# A helical minibinder on the sheet of a DUF3168 protein

The surface covered by the binder is a face of β-sheet, together with the loops along its edge, on a DUF3168 domain-containing protein from the Terrabacteria group. It mixes aromatic and aliphatic side chains with polar ones. The 86-residue binder lays helices 1 and 3 across this face.

Target sequence: MYLEKLRNTLLSVVPKVFYATNEYDNEDNAEPPFIVFQEISKRASVFAEDKPVFYMSTIQITLVTKKKDPALETKLKTTLLKNGYTPQNLSEFRNEDGSINKIYEVRLEEI

Starting binder sequence: GKPPEPFARVIRAYLREIDKLLKQNDDPENEEFLSKYEKFSREFEEIVRESEEDEDEDDVISRFQELMKLVGKLLLEIARFLKRKQ

The two are predicted to dock like this:
Amino acid sequence: MYLEKLRNTLLSVVPKVFYATNEYDNEDNAEPPFIVFQEISKRASVFAEDKPVFYMSTIQITLVTKKKDPALETKLKTTLLKNGYTPQNLSEFRNEDGSINKIYEVRLEEI
Amino acid sequence: GKPPEPFARVIRAYLREIDKLLKQNDDPENEEFLSKYEKFSREFEEIVRESEEDEDEDDVISRFQELMKLVGKLLLEIARFLKRKQ
């Protein structure tokens, strides 16, 4: 629900986008490029007397590519910015098969 | 059922990166990170093994989801710790 906009934003960058907590089916076509994202924390950031008013969620986004792909990384970062997200670079590393994991963090406020 | 392939690839990649980062950086605080890494790595292997043995799918999926969250948080903690040392 609150992540639907994020999911749709990521789908505009690559055709294969997987949300870790809601997608349990085995995906046969997991060849890069694809994106996996998951919520790694959620905390209330502002309270009213009877309920939280705002929550802050931290989302990790992992872009997996067959090889280093700066154009796609730029497209992802630019697309996130255009859609109101502020991605922070977290890590980048190479797998044994030569593929690259590029990991971003975004923080979302949700009611 | 077995863990979803894209998620399993990401968890495995995260665990490998955590291991690499901890081995490349000799610091007393790494002992706590290393302990968590070993625990999460063992749990991942158990989930994979149990998924191959046709265990209760809902239980396996639930444990996989929690592990993904924990491993992602650990990588974030290590990355922030190492960034402070730059």

The structures and binding effects described here, however plausible, are computed and have not been measured. Each variant is made from the best design so far, the current lead, and is compared with it.

## The amino-terminal loop and helix 3

The first variant carries P3→E, in a binder loop where the proline has no steady contact with the target. Should this change be made, recognition of the target is predicted to continue essentially unaltered. The glutamate only grazes the target's D28, although the binder's Y14 gains packing against Q60. The proline is retained.

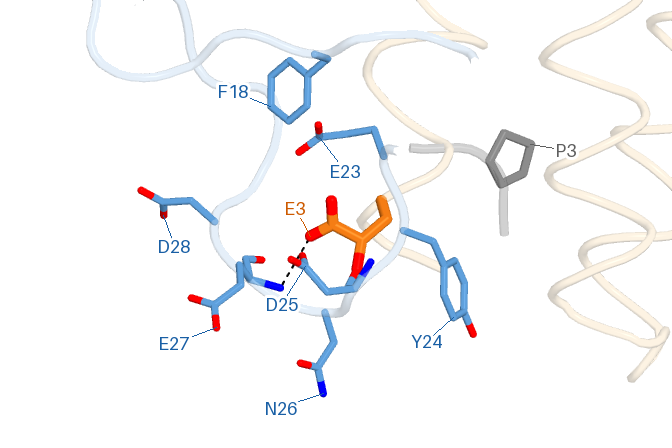
P3→E near the target's Y24, N26 and D28, with the old binder laid onto the new pose; the old side chain is gray, the new one orange and the target's residues blue. These views use one predicted model apiece and draw its polar contacts as dashes; the discussion ignores those that don't recur across predictions.

In helix 3, K69 rests against the target's I40. Given K69→L, the variant is expected to roughly equal the current lead in binding. The leucine cannot be placed with confidence, so its contacts offer no explanation, and lysine stays.

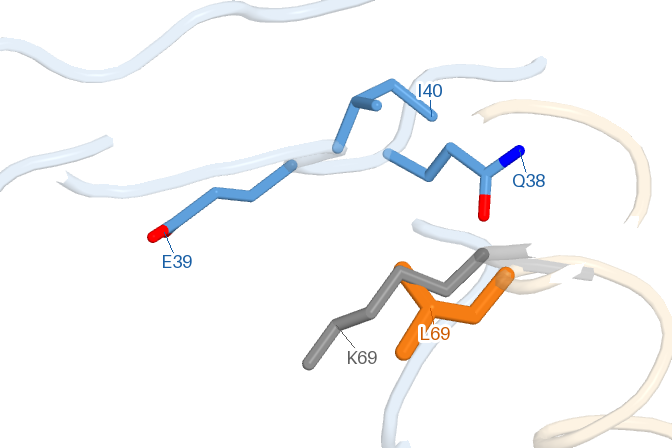
K69→L beside the target's Q38, E39 and I40.

Earlier in the same helix, I61 packs against the target's Y24. If the binder is given I61→V, it is predicted to bind no differently. Valine still reaches the ring, which suggests that the missing methyl group is dispensable, and the binder's M68 gains a backbone hydrogen bond to Q38. The change is not kept.

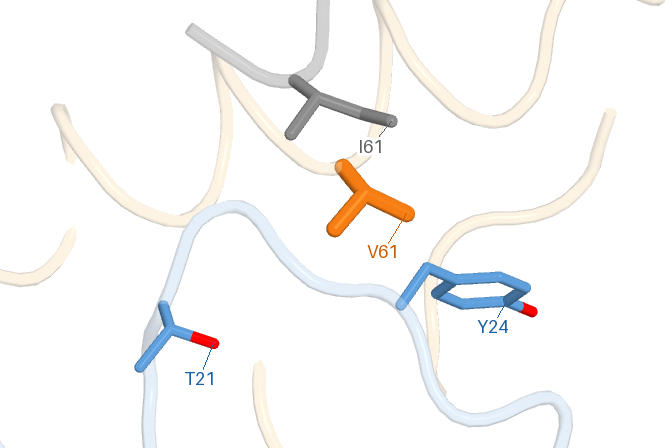
I61→V with the target's T21 and Y24.

## The helices over the sheet

R9→H alters a helix 1 residue that lies against the target's P32 and F34. Judged against the current lead, it is predicted to confer improved binding. Histidine keeps the F34 contact, adds packing on V64 and forms a hydrogen bond to N95. A compact, largely neutral side chain may suit this partly nonpolar site better than a long, charged one. This variant becomes the lead.

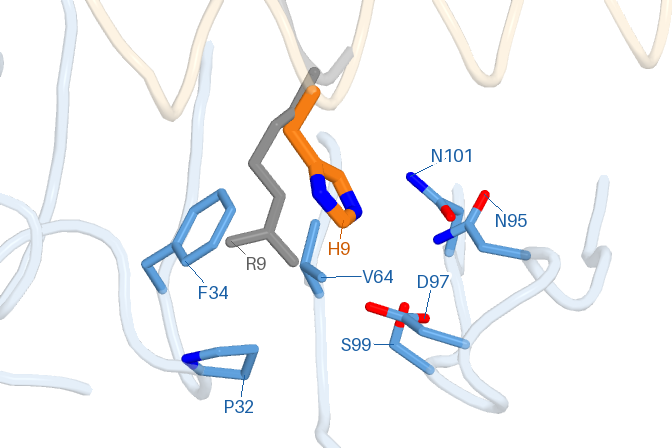
R9→H among the target's P32, F34, V64 and N95.

The next variant combines E5→D + Y14→W + G72→H. In the lead, E5 touches the target's A30, Y14 hydrogen-bonds to Q60 and T62 while packing on Q60 and I103, and the backbone of G72 hydrogen-bonds to Q60. The computed reading is a large loss in affinity, and none of the new residues can be confidently placed. Tryptophan lacks the tyrosine hydroxyl, and histidine adds bulk where the helix approaches the sheet closely. Either could disrupt the region around Q60, but this variant cannot apportion the blame. The set is discarded.

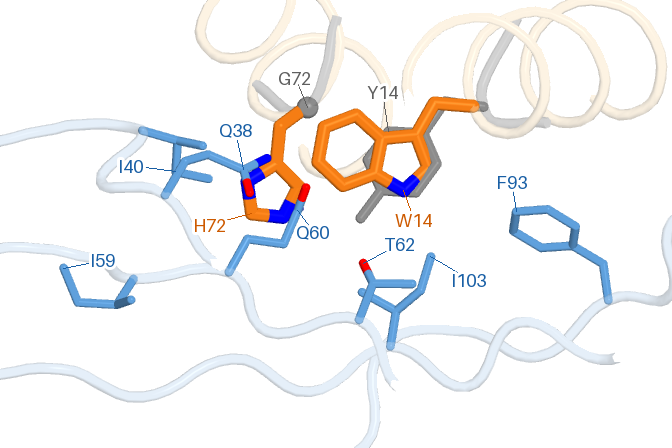
Y14→W and G72→H around the target's Q60, T62 and I103, with the variant laid onto the earlier design's pose.

One helical turn beyond G72, the binder's L76 packs on the target's I40 and L90. Should L76→S be made, recognition of the target is predicted to improve greatly. Serine gives up I40, stays against L90 and forms a hydrogen bond to E105. The likely explanation is that a small hydroxyl-bearing residue satisfies this carboxylate, which leucine can only crowd. The serine is carried forward.

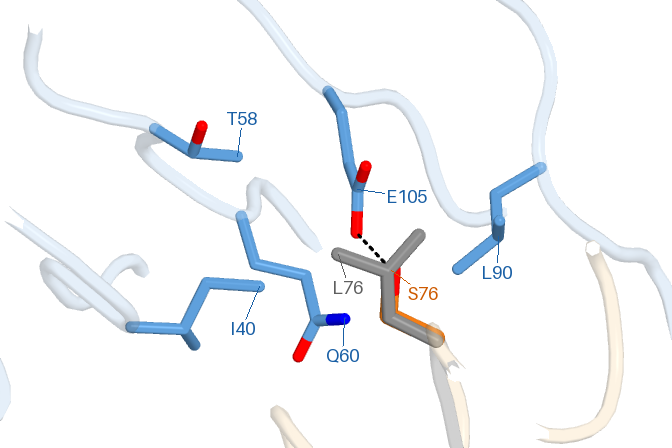
L76→S near the target's I40, L90 and E105.

## The edge loops and helix 2

E5→D is now tested alone, shortening the binder side chain that touches the target's A30. Given this change, the variant is expected to match the current lead. Aspartate makes only a glancing contact with D28, and the binder's Q65 loses its hydrogen bond to the T21 backbone. The change is not adopted, but its neutrality suggests that the earlier combination suffered from Y14→W, G72→H or both.

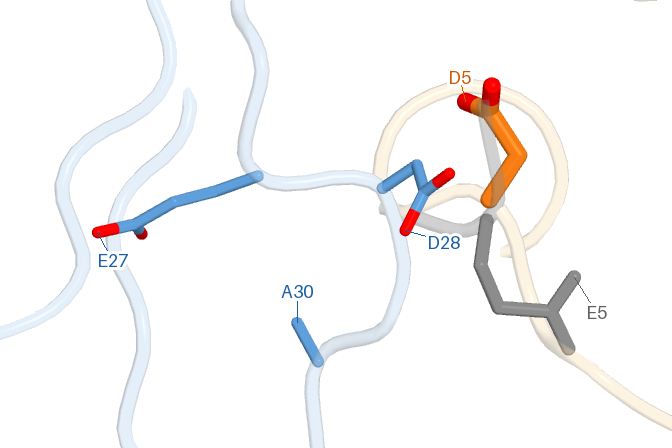
E5→D beside the target's E27, D28 and A30.

In the lead, Q65 of helix 3 both packs on the target's T21 and hydrogen-bonds to its backbone. If the binder is given Q65→L, it is predicted to bind better. Leucine forfeits the hydrogen bond but lies along A20, T21 and N22. Elsewhere, the binder's H9 gains a hydrogen bond to N101, and M68 gains packing on A20 and a backbone hydrogen bond to Q38. Nonpolar cover of this loop seems to be worth more than the amide's bond, and the variant takes the lead.

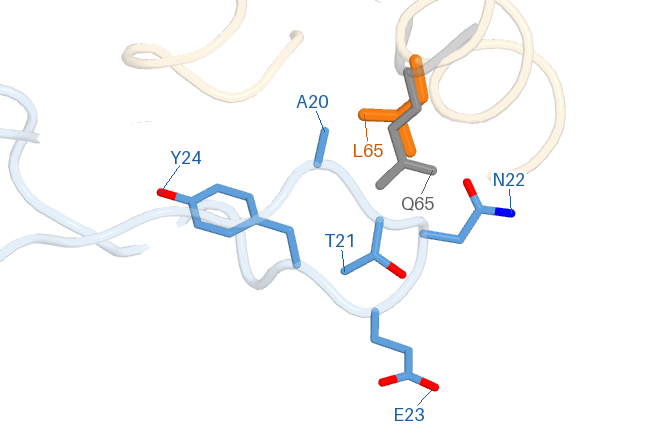
Q65→L along the target's A20, T21 and N22.

F40→Y adds a hydroxyl to a residue in the binder's helix 2 that makes no sustained contact with the target. Judged against the current lead, it confers no appreciable change in modelled binding. The tyrosine is likewise out of contact, and phenylalanine remains.

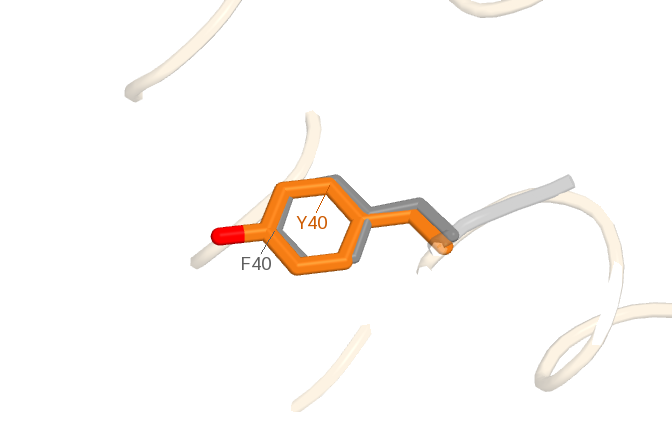
F40→Y in the binder, with no target residue close enough to be drawn.

## The helical faces and their surroundings

L65→V + M68→L + A79→V spans much of helix 3. Beforehand, L65 covers the target's A20, T21 and N22, M68 packs on A20 and Q38 with a backbone hydrogen bond to the latter, and A79 touches L90. The prediction here is a gain in affinity. V65 retains A20 and T21, L68 keeps only the packing on Q38, and V79 stays on L90.

The neighbouring binder residues also adjust. I61 gains packing on Y24, K69 trades its I40 contact and backbone bond to Q38 for packing on Q38, and K83 loses a hydrogen bond to the N89 backbone. The helix may seat better with these branched side chains, but the contacts do not clearly explain the gain, and no single change can be credited. All three enter the lead.

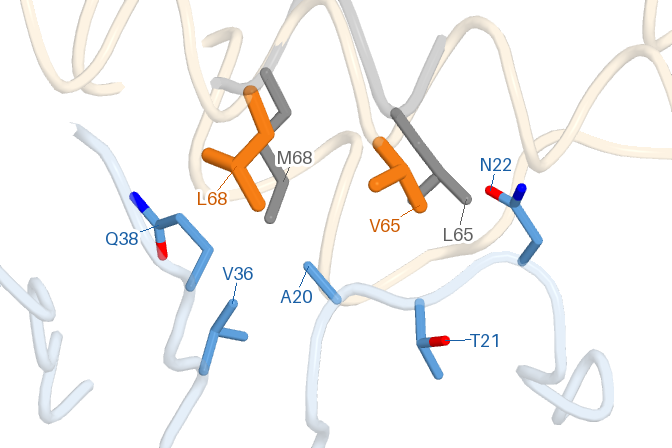
L65→V and M68→L near the target's A20, T21, N22 and Q38.

The binder's E32, in helix 2, has no lasting contact with the target. Should E32→D be made, recognition is predicted to stay much the same. Aspartate also remains clear of the target, and although the binder's R80 no longer sits close to the like charge of R107, no computed benefit follows. The lead is unchanged.

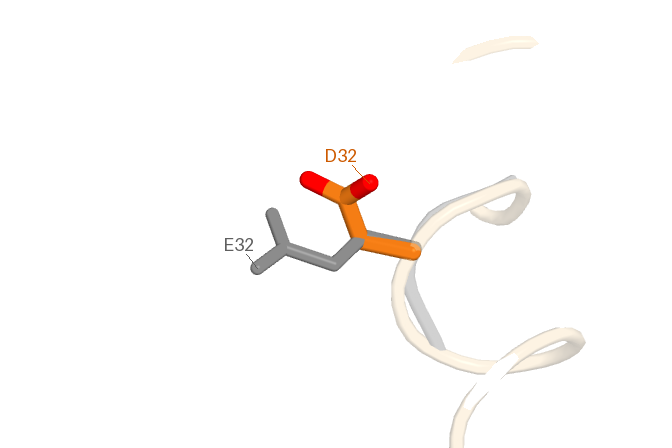
E32→D in the binder, with no target residue within drawing range.

F7, in helix 1, nestles among the target's F18, Y19, A20, Y24 and V36. Given F7→S, the variant is expected to fall far short of the current lead in binding. Serine only brushes A20 and V36. The binder's V10 also loses T62, I61 loses Y24 and K69 shifts from Q38 to I40, while E5 and L68 pick up A30 and A20. Removing the ring probably empties a hydrophobic pocket and unsettles both helices, so phenylalanine is kept.

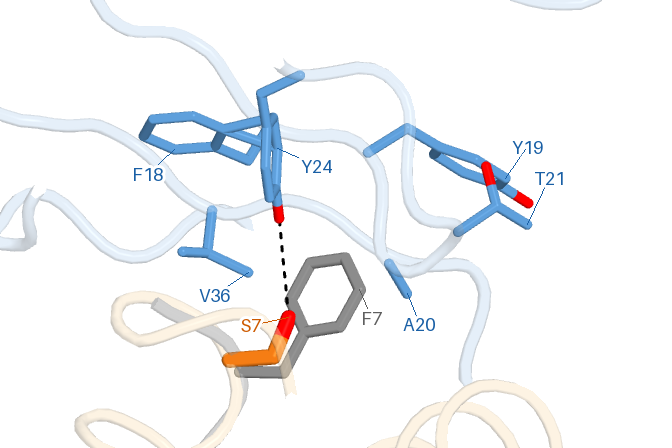
F7→S among the target's F18, Y19, A20, Y24 and V36.

## The start of helix 3

The binder's E57 does not steadily engage the target. If the binder is given E57→L, it is expected to bind about as well as before. Leucine finds no partner either, so the added hydrophobic surface presumably goes unused. Glutamate stays.

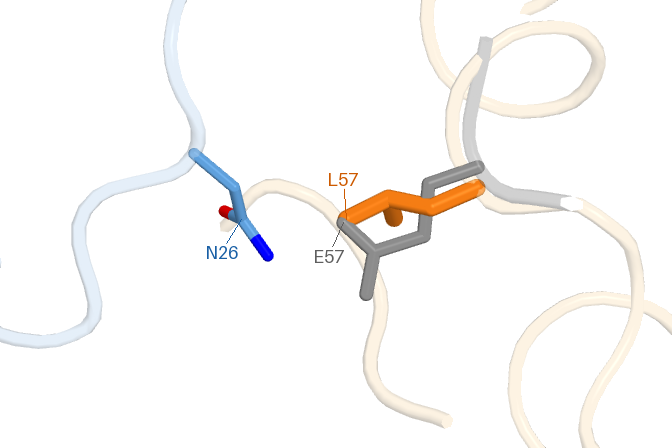
E57→L with the target's N26.

I61→L rearranges the branching of the binder side chain that rests on the target's Y24. Judged against the current lead, it confers no clear change in predicted binding. Leucine keeps Y24 and also reaches N22, but is not adopted. Taken with the valine variant, this suggests that the site accepts aliphatic residues of several shapes.

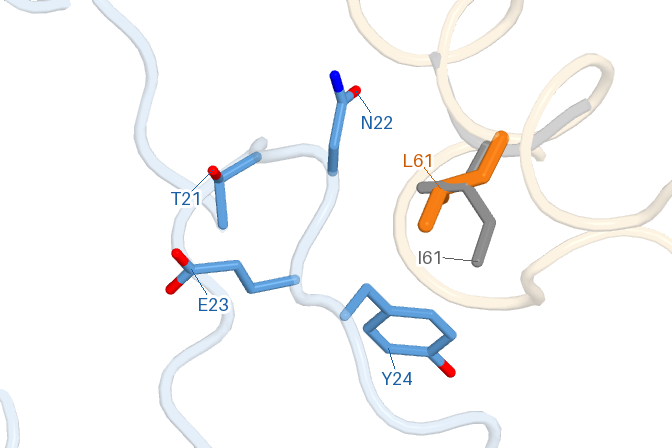
I61→L beside the target's N22 and Y24.

Next to it, the binder's S62 hydrogen-bonds to the target's N22. For S62→P, the computed reading is probably no real difference in affinity. Proline replaces the bond with packing on the same residue, so the bond appears to be dispensable. The lead keeps its serine.

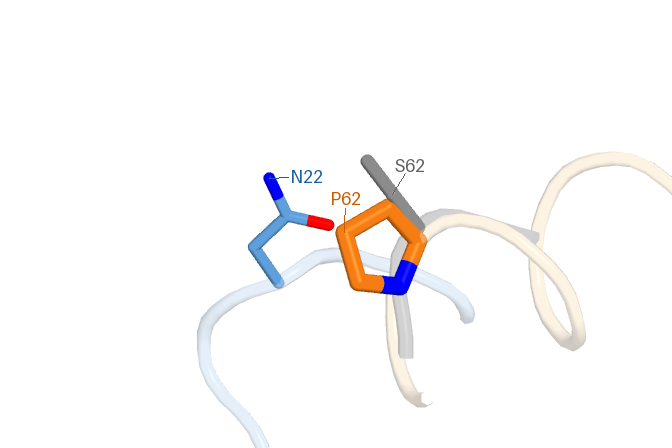
S62→P next to the target's N22.

## The region around the target's F93 and N95

A13→G removes a helix 1 methyl group that packs on the target's F93. Should it be made, recognition is expected to continue much as before. Glycine makes only faint contact with F93, N95 and N101, while the binder's H9 gains a hydrogen bond to S99 and R16 gains one to the R94 backbone. These may offset the lost packing. Alanine is retained.

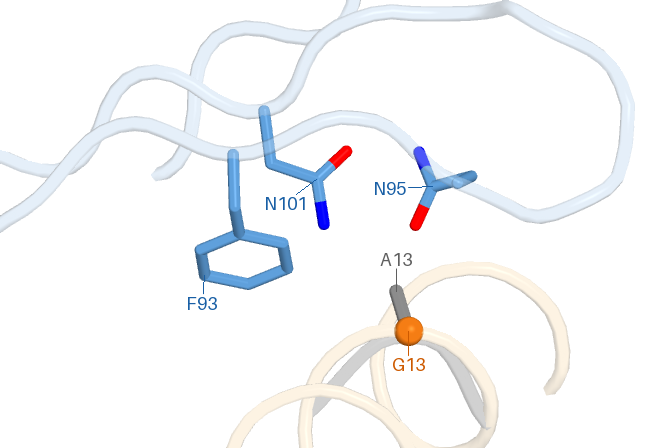
A13→G near the target's F93, N95 and N101.

The binder's H9 packs on the target's F34 and V64 and hydrogen-bonds to N95. Given H9→N, the variant is expected to equal the current lead, or nearly so. Asparagine loses those contacts and merely skims A30. The earlier gain at this position may therefore owe more to removing arginine than to any particular contact of histidine, which nonetheless stays.

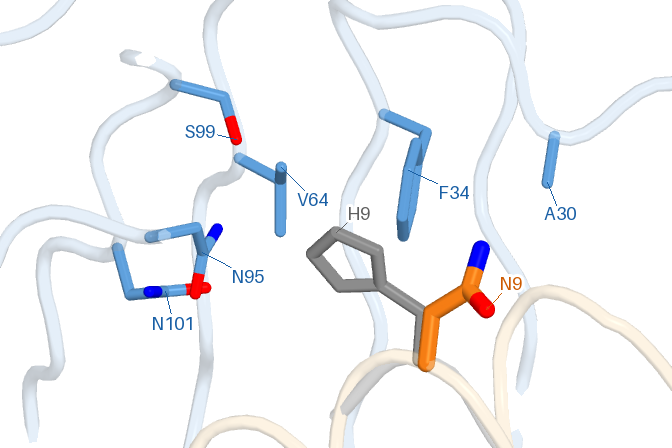
H9→N with the target's A30, F34, V64 and N95.

L75, in helix 3, makes only marginal contact with the target's F93 and I103. If the binder is given L75→M, it is predicted to bind much as the lead does. Methionine packs on F93 and the binder's R80 gains a hydrogen bond to Q88, but R16 and S76 lose their packing on E96 and L90. The gains and losses may cancel, and the change is not kept.

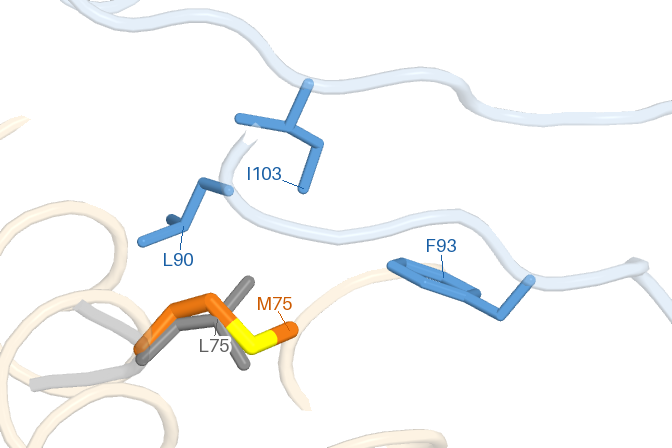
L75→M beside the target's L90, F93 and I103.

## What the target wants from a binder

The best design overall carries R9→H + Q65→V + M68→L + L76→S + A79→V. It is predicted to bind far better than the starting design, with a confidently modelled interface.

Final binder sequence: GKPPEPFAHVIRAYLREIDKLLKQNDDPENEEFLSKYEKFSREFEEIVRESEEDEDEDDVISRFVELLKLVGKLLSEIVRFLKRKQ

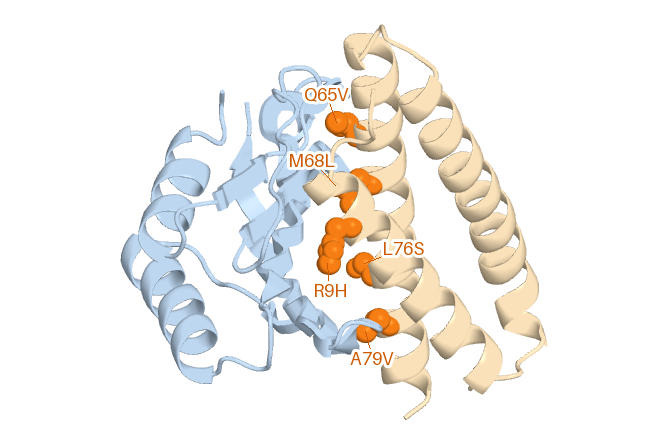
The whole final complex, with the target pale blue, the binder pale orange and the side chains that differ from the start as orange spheres.

The predictions favor a large hydrophobic residue at binder position 7, where phenylalanine fills the pocket lined by the target's F18, Y19, A20, Y24 and V36. At position 76 they favor a small hydrogen-bond donor facing E105. They also support keeping Y14 and G72 at the target's Q60, although the evidence does not separate the two.

Around these sites, the predictions favor a compact, largely uncharged residue at binder position 9 and an aliphatic one at 65, over the target's A20 and T21. L68 on Q38 and V79 on L90 are supported only as a set with V65. Position 61 accepts isoleucine, valine or leucine against Y24.

The predictions argue against a small polar residue at position 7, arginine at 9, leucine at 76 and added bulk at 14 and 72 together. The changes tried in helix 2 and at the rim offer no computed advantage, and an extra contact alone is no assurance of stronger predicted binding.